# Side-chain changes in a minibinder directed at a DUF493 family protein

The target is a DUF493 family protein from Bacteroidota, or possibly one domain of it.

Target sequence: MKENTEEFYTRLKSELENTTEKWPAEYLYKFIVPADEAKIARIEKAFNNMGAVITKNKSKNGNYSSVSINVVMPNADAIIEKYKEVSTIEGIISL

The starting design is a helical minibinder of 86 residues: SKELEELRGRVFELAELLAEAFAPLNKRAAEYFKMAMEVSKTASFEVLKEIESLQFAVAWNFDGGLDSKYFEKALDELAKLLKANQ

Computed backbone of the complex, before any changes:
């Protein structure tokens, strides 16, 4: 199953618009990738200059990294565009 | 073999990260990822490959707790595999 189906994005947009009282709003991204400095850098670059608070954890033997990003987003479409931007990173899991 | 132990390590480490990530998101998934950690310690190569595939399927189909038949089906399959290999 691929995380980047339009079904996922459509459902997420509907949920965000139904549950968010006003914008801009705080959103938490959680990603897991194979541990690769280039992949981690691509994720961080996607959130440059947005005031994001980024927390990274590497697995015990370094096979995987988790990246959590807390950031204020202007609307549901902007949130979805970031998922799409990082979706091309091989092996990424978007939670 | 080296390939077996490398796979075992990757499966265990992914399960650990997923259990942590899902703890506040979906309790049932977090519990099965914890079980995947334990099962992976002694699983055969073939079972490890299956665990790896199902861990990805569960994670890739998670959509923030919306009614997702794909997520629930993947989680049911993972649970079945892990219970059979305890």
């Amino acid at each position: 199953m691929k995380e980047n189906t339009e079904e996922f994005y459509t459902r997420l947009k509907s949920e965000l618009e139904n549950t968010t009282e006003k914008w801009p709003a705080e959103y938490l991204y959680k990603f897991i990738v194979p541990a690769d400095e280039a992949k981690i850098a691509r994720i961080e670059k996607a959130f440059n200059n947005m005031g994001a608070v980024i927390t990274k954890n590497k697995s015990k033997n370094g096979n995987y990294s988790s990246v959590s990003i807390n950031v204020v987003m202007p609307n549901a479409d902007a949130i979805i565009e970031k998922y799409k931007e990082v979706s091309t990173i091989e092996g990424i899991i978007s939670l | 073999s080296k390939e077996l132990e490398e796979l075992r390590g990757r499966v265990f480490e992914l399960a650990e990260l997923l259990a942590e990530a899902f703890a506040p998101l979906n309790k049932r998934a977090a519990e099965y990822f914890k079980m995947a950690m334990e099962v992976s310690k002694t699983a055969s190569f073939e079972v490890l490959k299956e665990i790896e595939s199902l861990q990805f399927a569960v994670a890739w189909n998670f959509d923030g707790g919306l009614d997702s038949k794909y997520f629930e089906k993947a989680l049911d399959e993972l649970a079945k595999l892990l219970k059979a290999n305890q």

The site on the target includes strand residues such as I32 and Y64, a loop from S59 to N63, a helix bearing F8, R11 and E15, and both ends of the chain. Helix 1 of the binder lies against the strands and loop, while helix 3 and the loop after it meet the target's termini and helix.

All structures and outcomes here come from computational prediction rather than measurement, and real binding may differ. Each candidate is made from, and compared with, the best design so far, called the reference. Changes always refer to the binder.

## 1. R10T and W60K

When R10T and W60K are introduced into the starting design, predicted binding declines. In helix 1, threonine only grazes target N63, against which the arginine rested. In helix 3, the tryptophan's contact with target E3 gives way to a lysine that lies against target I93 and hydrogen-bonds through its backbone to target K2. Binder E13 also loses its bond to the backbone of target N63. Either change could be responsible, and neither is kept.

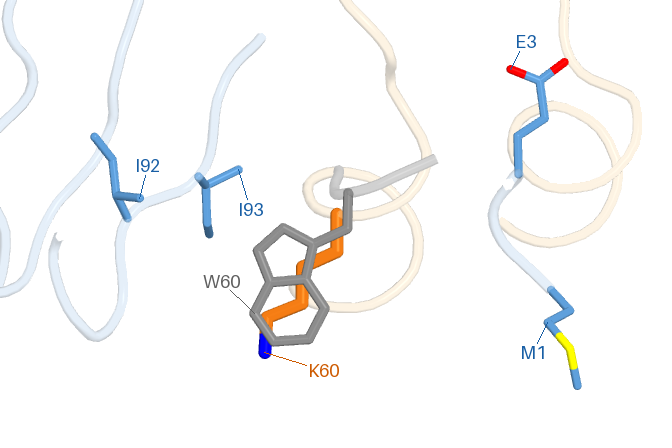
W60K, with the old side chain in gray, the new one in orange and target M1, E3, I92 and I93 in blue. Throughout, dashed lines are the polar contacts of just the one model drawn; the text follows the consensus of the predictions, so the two can differ.

## 2. R10I and G64N

As long as R10I and G64N are included, the binder is expected to fall far short of the reference. Binder R10 normally touches target N63, while binder G64, in the loop after helix 3, has no stable partner. The candidate cannot be placed reliably on the target, so its contacts offer no explanation.

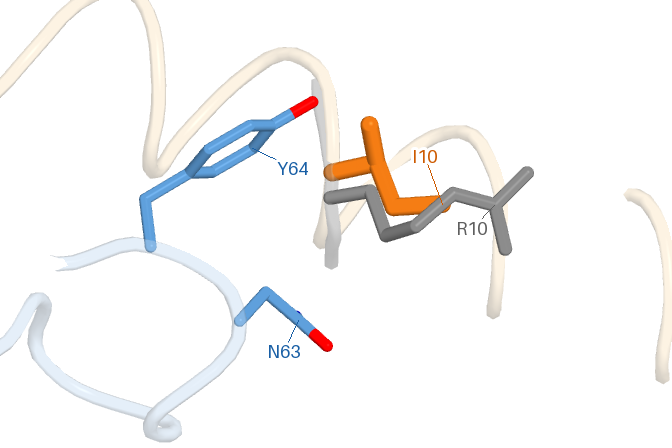
R10I beside target N63 and Y64.

## 3. R10I and F22Y

Following R10I and F22Y, both in helix 1, the binder is predicted to bind more weakly. Position 10 shifts from target N63 to Y64, and the tyrosine rests on target L95 as the phenylalanine did. Other parts of the binder gain contacts, which leaves the decline unexplained.

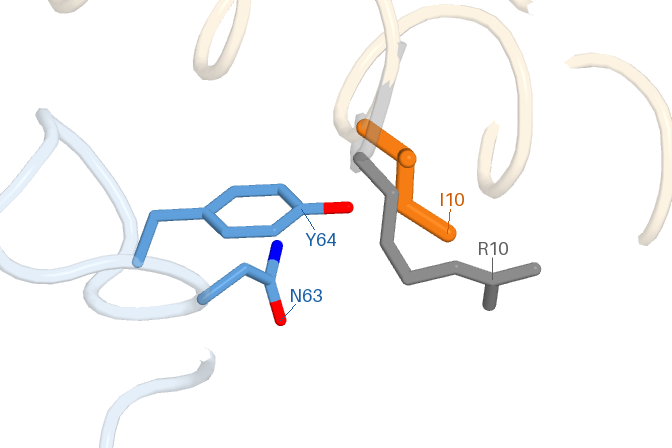
R10I with target N63 and Y64.

## 4. F22D and L66M

When F22D and L66M enter the reference, computed binding weakens. Aspartate in helix 1 gives up the phenylalanine's contact with target L95, and methionine in the loop keeps target E15 but not R11. Replacing a nonpolar ring with a charge beside a leucine is a plausible cost, although the changes are not tested separately.

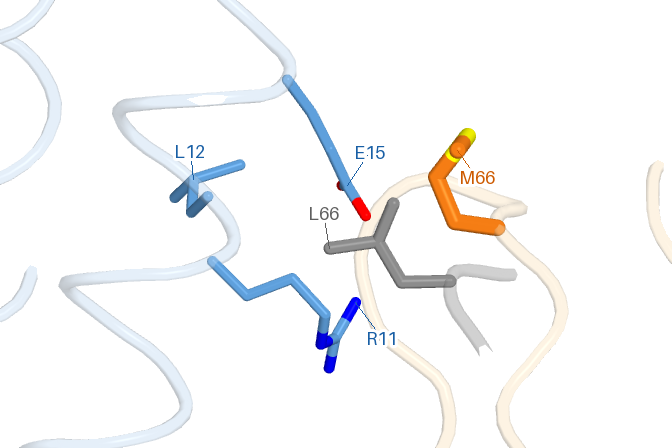
L66M near target R11, L12 and E15.

## 5. G64R

With G64R included, the binder is predicted to outbind the reference by a wide margin. Where the loop glycine made no lasting contact, arginine lies against target L12, Y27 and L95 and hydrogen-bonds to target Y27 and the backbone of L28 and L95. The gain probably comes from a long side chain delivering its guanidinium donors to oxygen atoms that glycine cannot reach. This candidate becomes the reference.

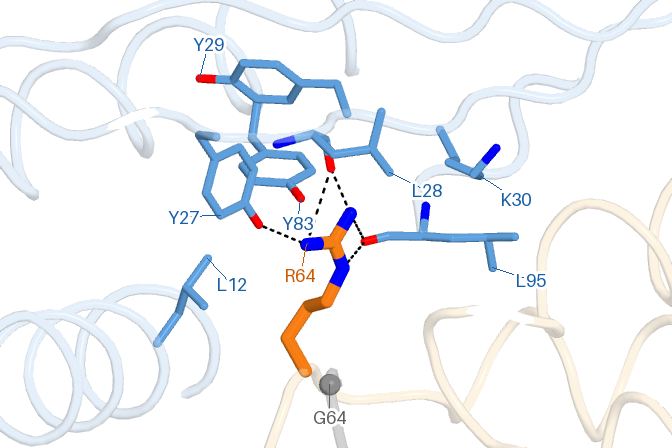
G64R among target L12, Y27, L28, Y83 and L95.

## 6. E13K

Following E13K, modelled binding is much weaker. The helix 1 glutamate hydrogen-bonds to target S59, N61 and N63, including backbone atoms of the latter two, whereas the lysine variant has no dependable placement. The target loop appears to need a hydrogen-bond acceptor, a role that lysine's positively charged amine cannot fill.

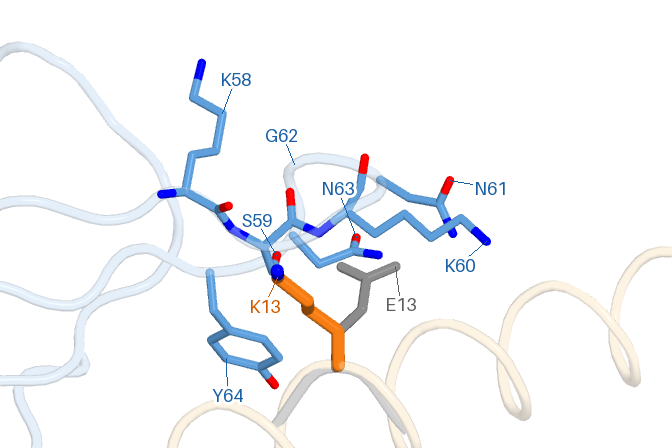
E13K, laid onto the earlier design's pose, with target residues K58 to Y64.

## 7. E13T, L17E, P24W and L66N

When E13T, L17E, P24W and L66N are introduced, predicted binding drops steeply and the arrangement of the complex becomes uncertain. In the reference, E13 holds the target loop, L17 sits among target I32, S59 and Y64 to S66, P24 meets target L28 and K30, and L66 meets target R11. Removing the carboxylate from position 13 and putting one in the enclosed position 17 are both likely penalties, though neither is isolated.

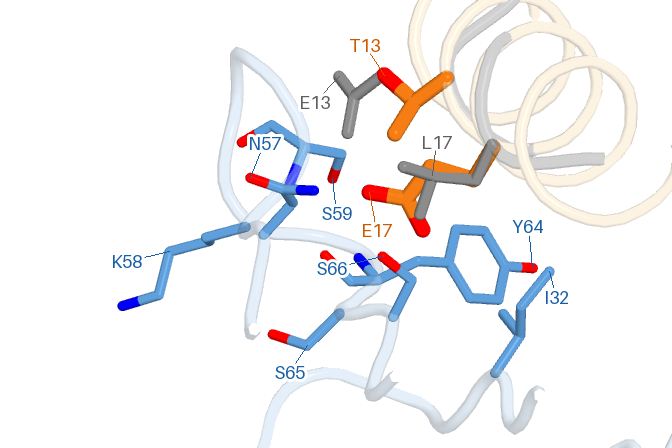
L17E and E13T, overlaid on the earlier design's pose, with target I32, S59, Y64 and S66.

## 8. G9L, E13T, A21T and D63I

As long as it carries G9L, E13T, A21T and D63I, the binder is expected to underperform the reference severely. No reliable complex emerges. Of the original residues, G9 skims target N63, A21 touches target K30, and D63 in the loop meets target F8 and forms a salt bridge with R11. Losing the acidic groups of binder E13 and D63 may matter most.

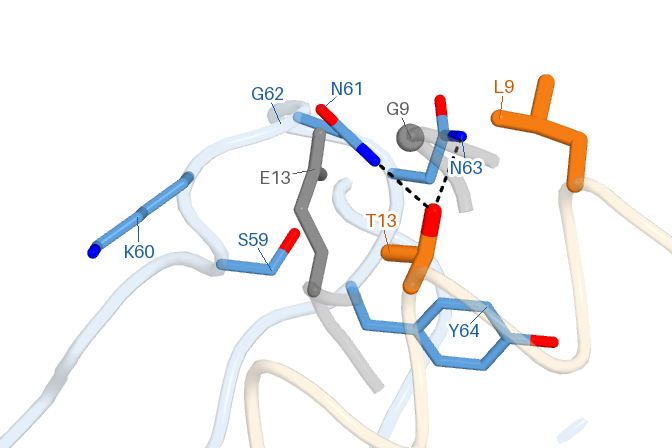
E13T and G9L beside target residues S59 to Y64.

## 9. L17Y

Following L17Y, the binder is predicted to bind far more weakly. Leucine fits between target I32, S59 and the Y64 to S66 stretch, but with tyrosine the binder finds no well-defined position. The larger ring and its polar hydroxyl are probably hard to accommodate where helix 1 presses on the strands.

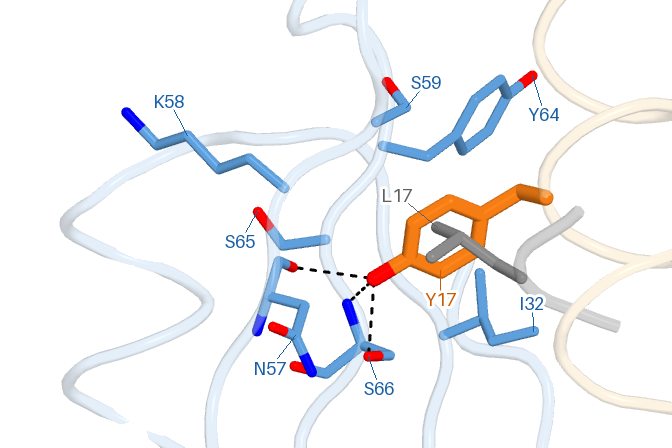
L17Y with target I32, N57 to S59 and Y64 to S66.

## 10. A21L

When A21L is introduced, computed binding falls sharply. The helix 1 alanine touches target K30, and the leucine variant cannot be positioned with any certainty. Since a methyl group already spans the gap, a larger side chain may push the helix off the target.

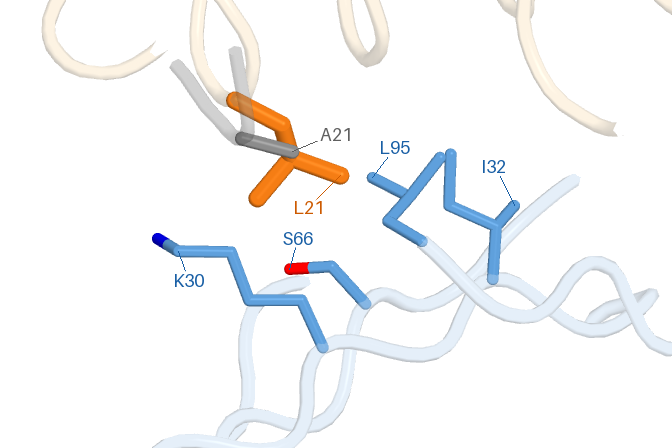
A21L near target K30, I32, S66 and L95.

## 11. F12Y and E13D

With F12Y and E13D in helix 1, the binder is expected to outbind the reference. Tyrosine leans on target K60, where phenylalanine had no consistent partner. Aspartate preserves the glutamate's hydrogen bonds and also reaches the backbone of target G62. Nearby, binder G9 and E16 gain bonds to target N63 and K60, although some contacts with target K2 and L95 lapse.

The shorter acid may draw the helix closer to the loop, but the credit belongs to the pair. Both changes join G64R in the new reference.

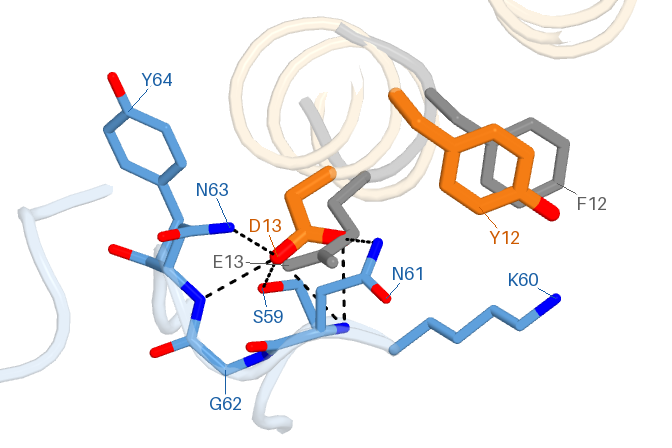
E13D and F12Y against target residues S59 to Y64.

## 12. G9A, L17F, L25Y and R64M

Following G9A, L17F, L25Y and R64M, predicted binding is weaker. Position 9 trades its bond to target N63 for contact with N61, phenylalanine extends to target N57 and K58, and tyrosine only brushes target K30. Methionine settles among target F8, Y9, L12 and Y83 but lacks the arginine's hydrogen bonds to target Y27, L28 and L95. That loss may outweigh the added packing, as may the separation of binder L18 and F22 from target I32 and L95.

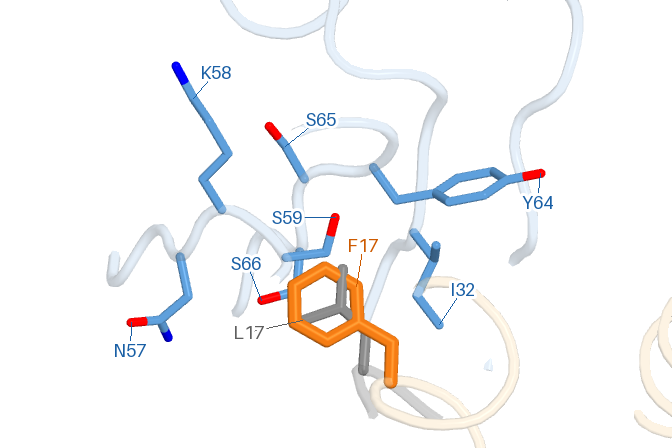
L17F among target I32, N57 to S59 and Y64 to S66.

## 13. G9N, R10A, W60E and L66G

When G9N, R10A, W60E and L66G are introduced, modelled binding holds about steady. Asparagine touches target N61 in place of the glycine's bond to N63, alanine largely lets go of target N63, and position 66 loses target R11. Position 60 stays at the fringe of target M1 and K2. These positions seem peripheral, unless opposing effects cancel, and the reference is retained.

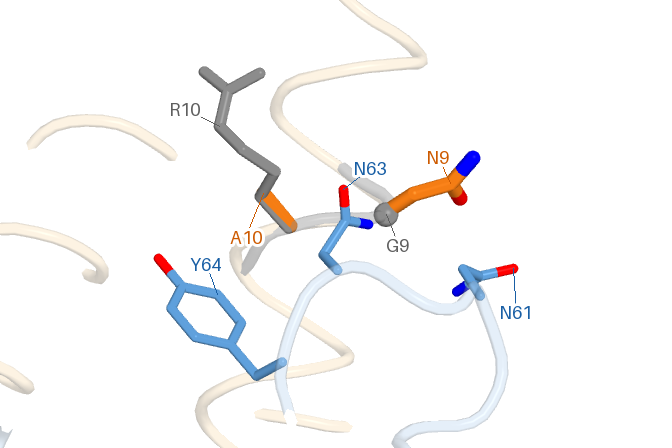
G9N and R10A near target N61, N63 and Y64.

## 14. D13H

As long as D13H is included, the binder is predicted to trail far behind the reference. Histidine still lies against target S59, K60 and N61, but forms none of the aspartate's hydrogen bonds, and binder G9, Y12 and E16 lose contacts with the same loop. This suggests that occupying the space is no substitute for a carboxylate.

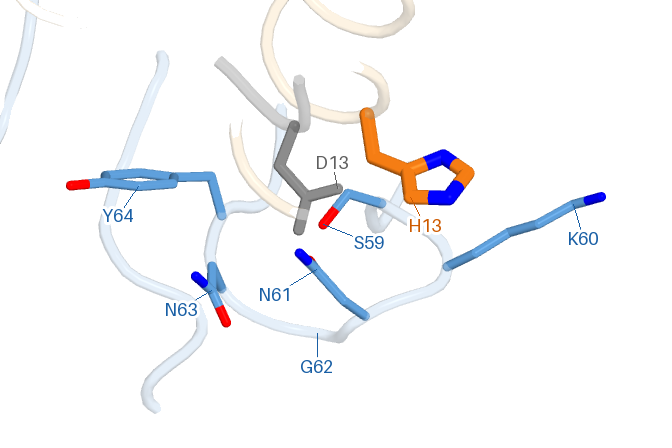
D13H beside target residues S59 to Y64.

## 15. F56S, W60D, D67P and Y70A

Following F56S, W60D, D67P and Y70A, the binder is predicted to bind more strongly. In helix 3, serine gives up the phenylalanine's contact with target I93, while aspartate hydrogen-bonds to the backbone of target M1, which tryptophan scarcely reached. Binder L14 now meets target I93, and the backbone of binder A59 bonds to target K2. Positions 67 (loop) and 70 (helix 4) have no persistent target contact before or after.

A small acid may suit the target's amino terminus, though its share of the gain is unknown. All four changes are carried into the reference.

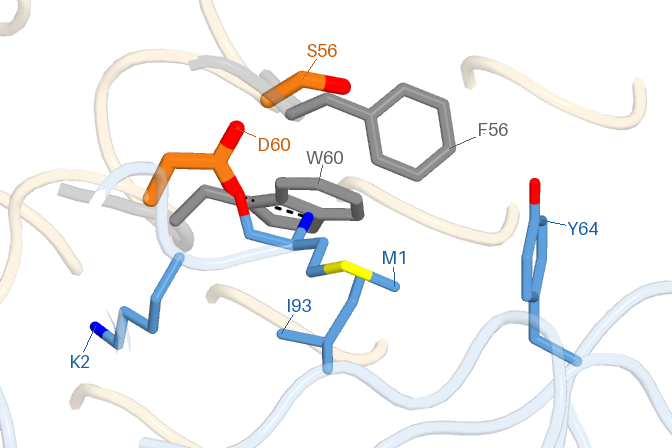
W60D and F56S with target M1, K2, Y64 and I93.

## 16. D13H and D60E

When D13H and D60E are introduced, computed binding declines greatly. Of the partners of position 13, histidine retains only target N61, without a hydrogen bond. Glutamate at position 60 leaves target M1 for I93. D13H was very costly alone in candidate 14 and could account for this result, so the effect of D60E remains open.

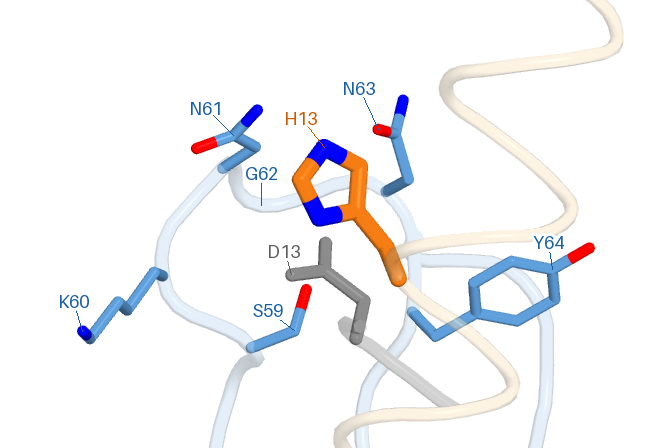
D13H with target residues S59 to Y64.

## 17. F62L

With F62L included, the binder is expected to underperform the reference. The loop phenylalanine rests on target L95 and bonds through its backbone to target K2, whereas leucine merely skims target S94. Binder A59 also loses target K2, and binder A21 and L25 lose target K30, so the ring may help seat the binder as a whole.

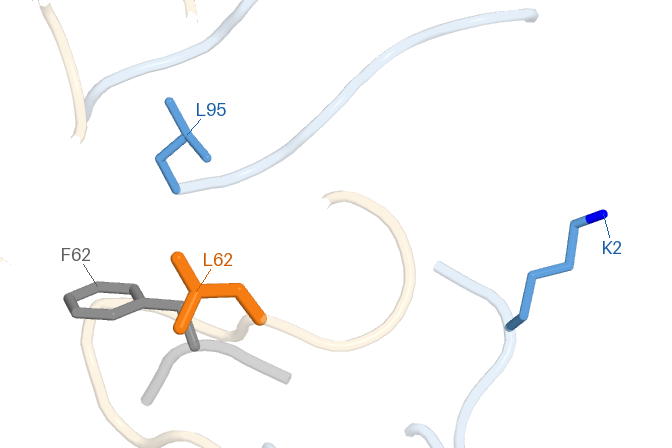
F62L near target K2 and L95.

## 18. G9N, D13N, L17N and R64F

Following G9N, D13N, L17N and R64F, predicted binding is far weaker, with no trustworthy model of the complex. Binder G9 is only marginally in contact. The other changes remove the charge facing the target loop, the nonpolar side chain on target I32 and Y64, and the hydrogen bonds to target Y27, Y83, L28 and L95. Any of these losses could contribute.

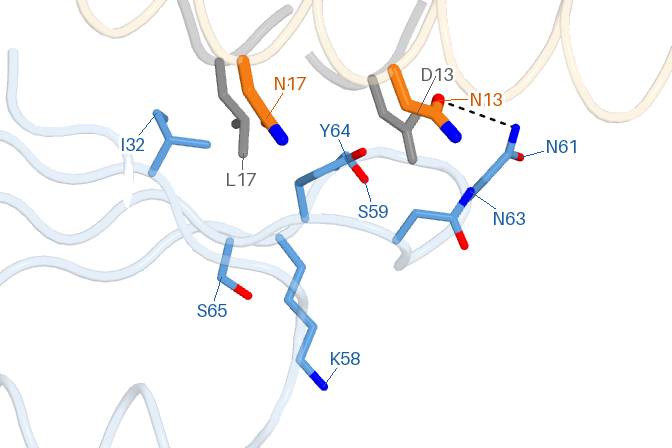
D13N and L17N with target I32, S59, N61, N63 and Y64.

## The best design and what the target favors

Candidate 15 is the best overall and is predicted to bind far more strongly than the starting design. It carries F12Y, E13D, F56S, W60D, G64R, D67P and Y70A.

Final sequence: SKELEELRGRVYDLAELLAEAFAPLNKRAAEYFKMAMEVSKTASFEVLKEIESLQSAVADNFDRGLPSKAFEKALDELAKLLKANQ

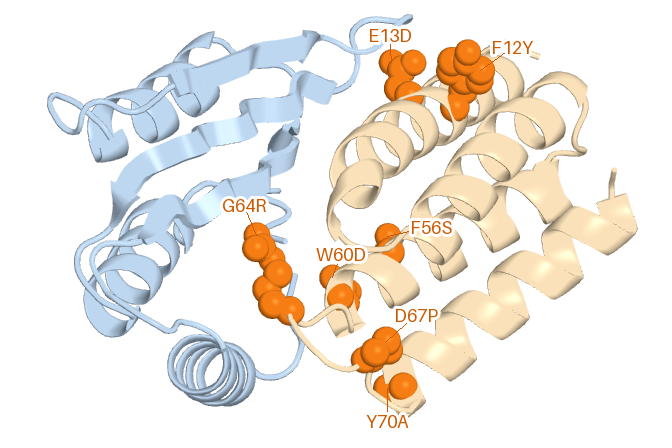
The final complex, with the target in pale blue, the binder in pale orange and side chains that differ from the start as orange spheres.

The predictions favor a binder with two polar anchors. One is a carboxylate at position 13, accepting hydrogen bonds from the target's S59 to N63 loop, and the best arrangement tried is aspartate paired with tyrosine at position 12. The other is arginine at position 64, bonding to target Y27 and Y83 and to the backbone of target L28 and L95.

Between the anchors, the predictions favor closely fitted nonpolar side chains: leucine at 17 against target I32 and Y64, alanine at 21 against target K30, and phenylalanine at 62 and, less certainly, at 22 against target L95. Aspartate at 60 by target M1 and at 63 by target R11 also appears suitable, on the evidence of combined changes only. Positions 9, 10 and 66 seem to tolerate some variation.

The clearest things to avoid, by prediction, are lysine or histidine at 13, tyrosine at 17, leucine at 21 or 62, and glycine at 64. Combinations that remove the acid at 13, make 17 polar or replace the arginine at 64 are also disfavored, in one case despite added packing against the target.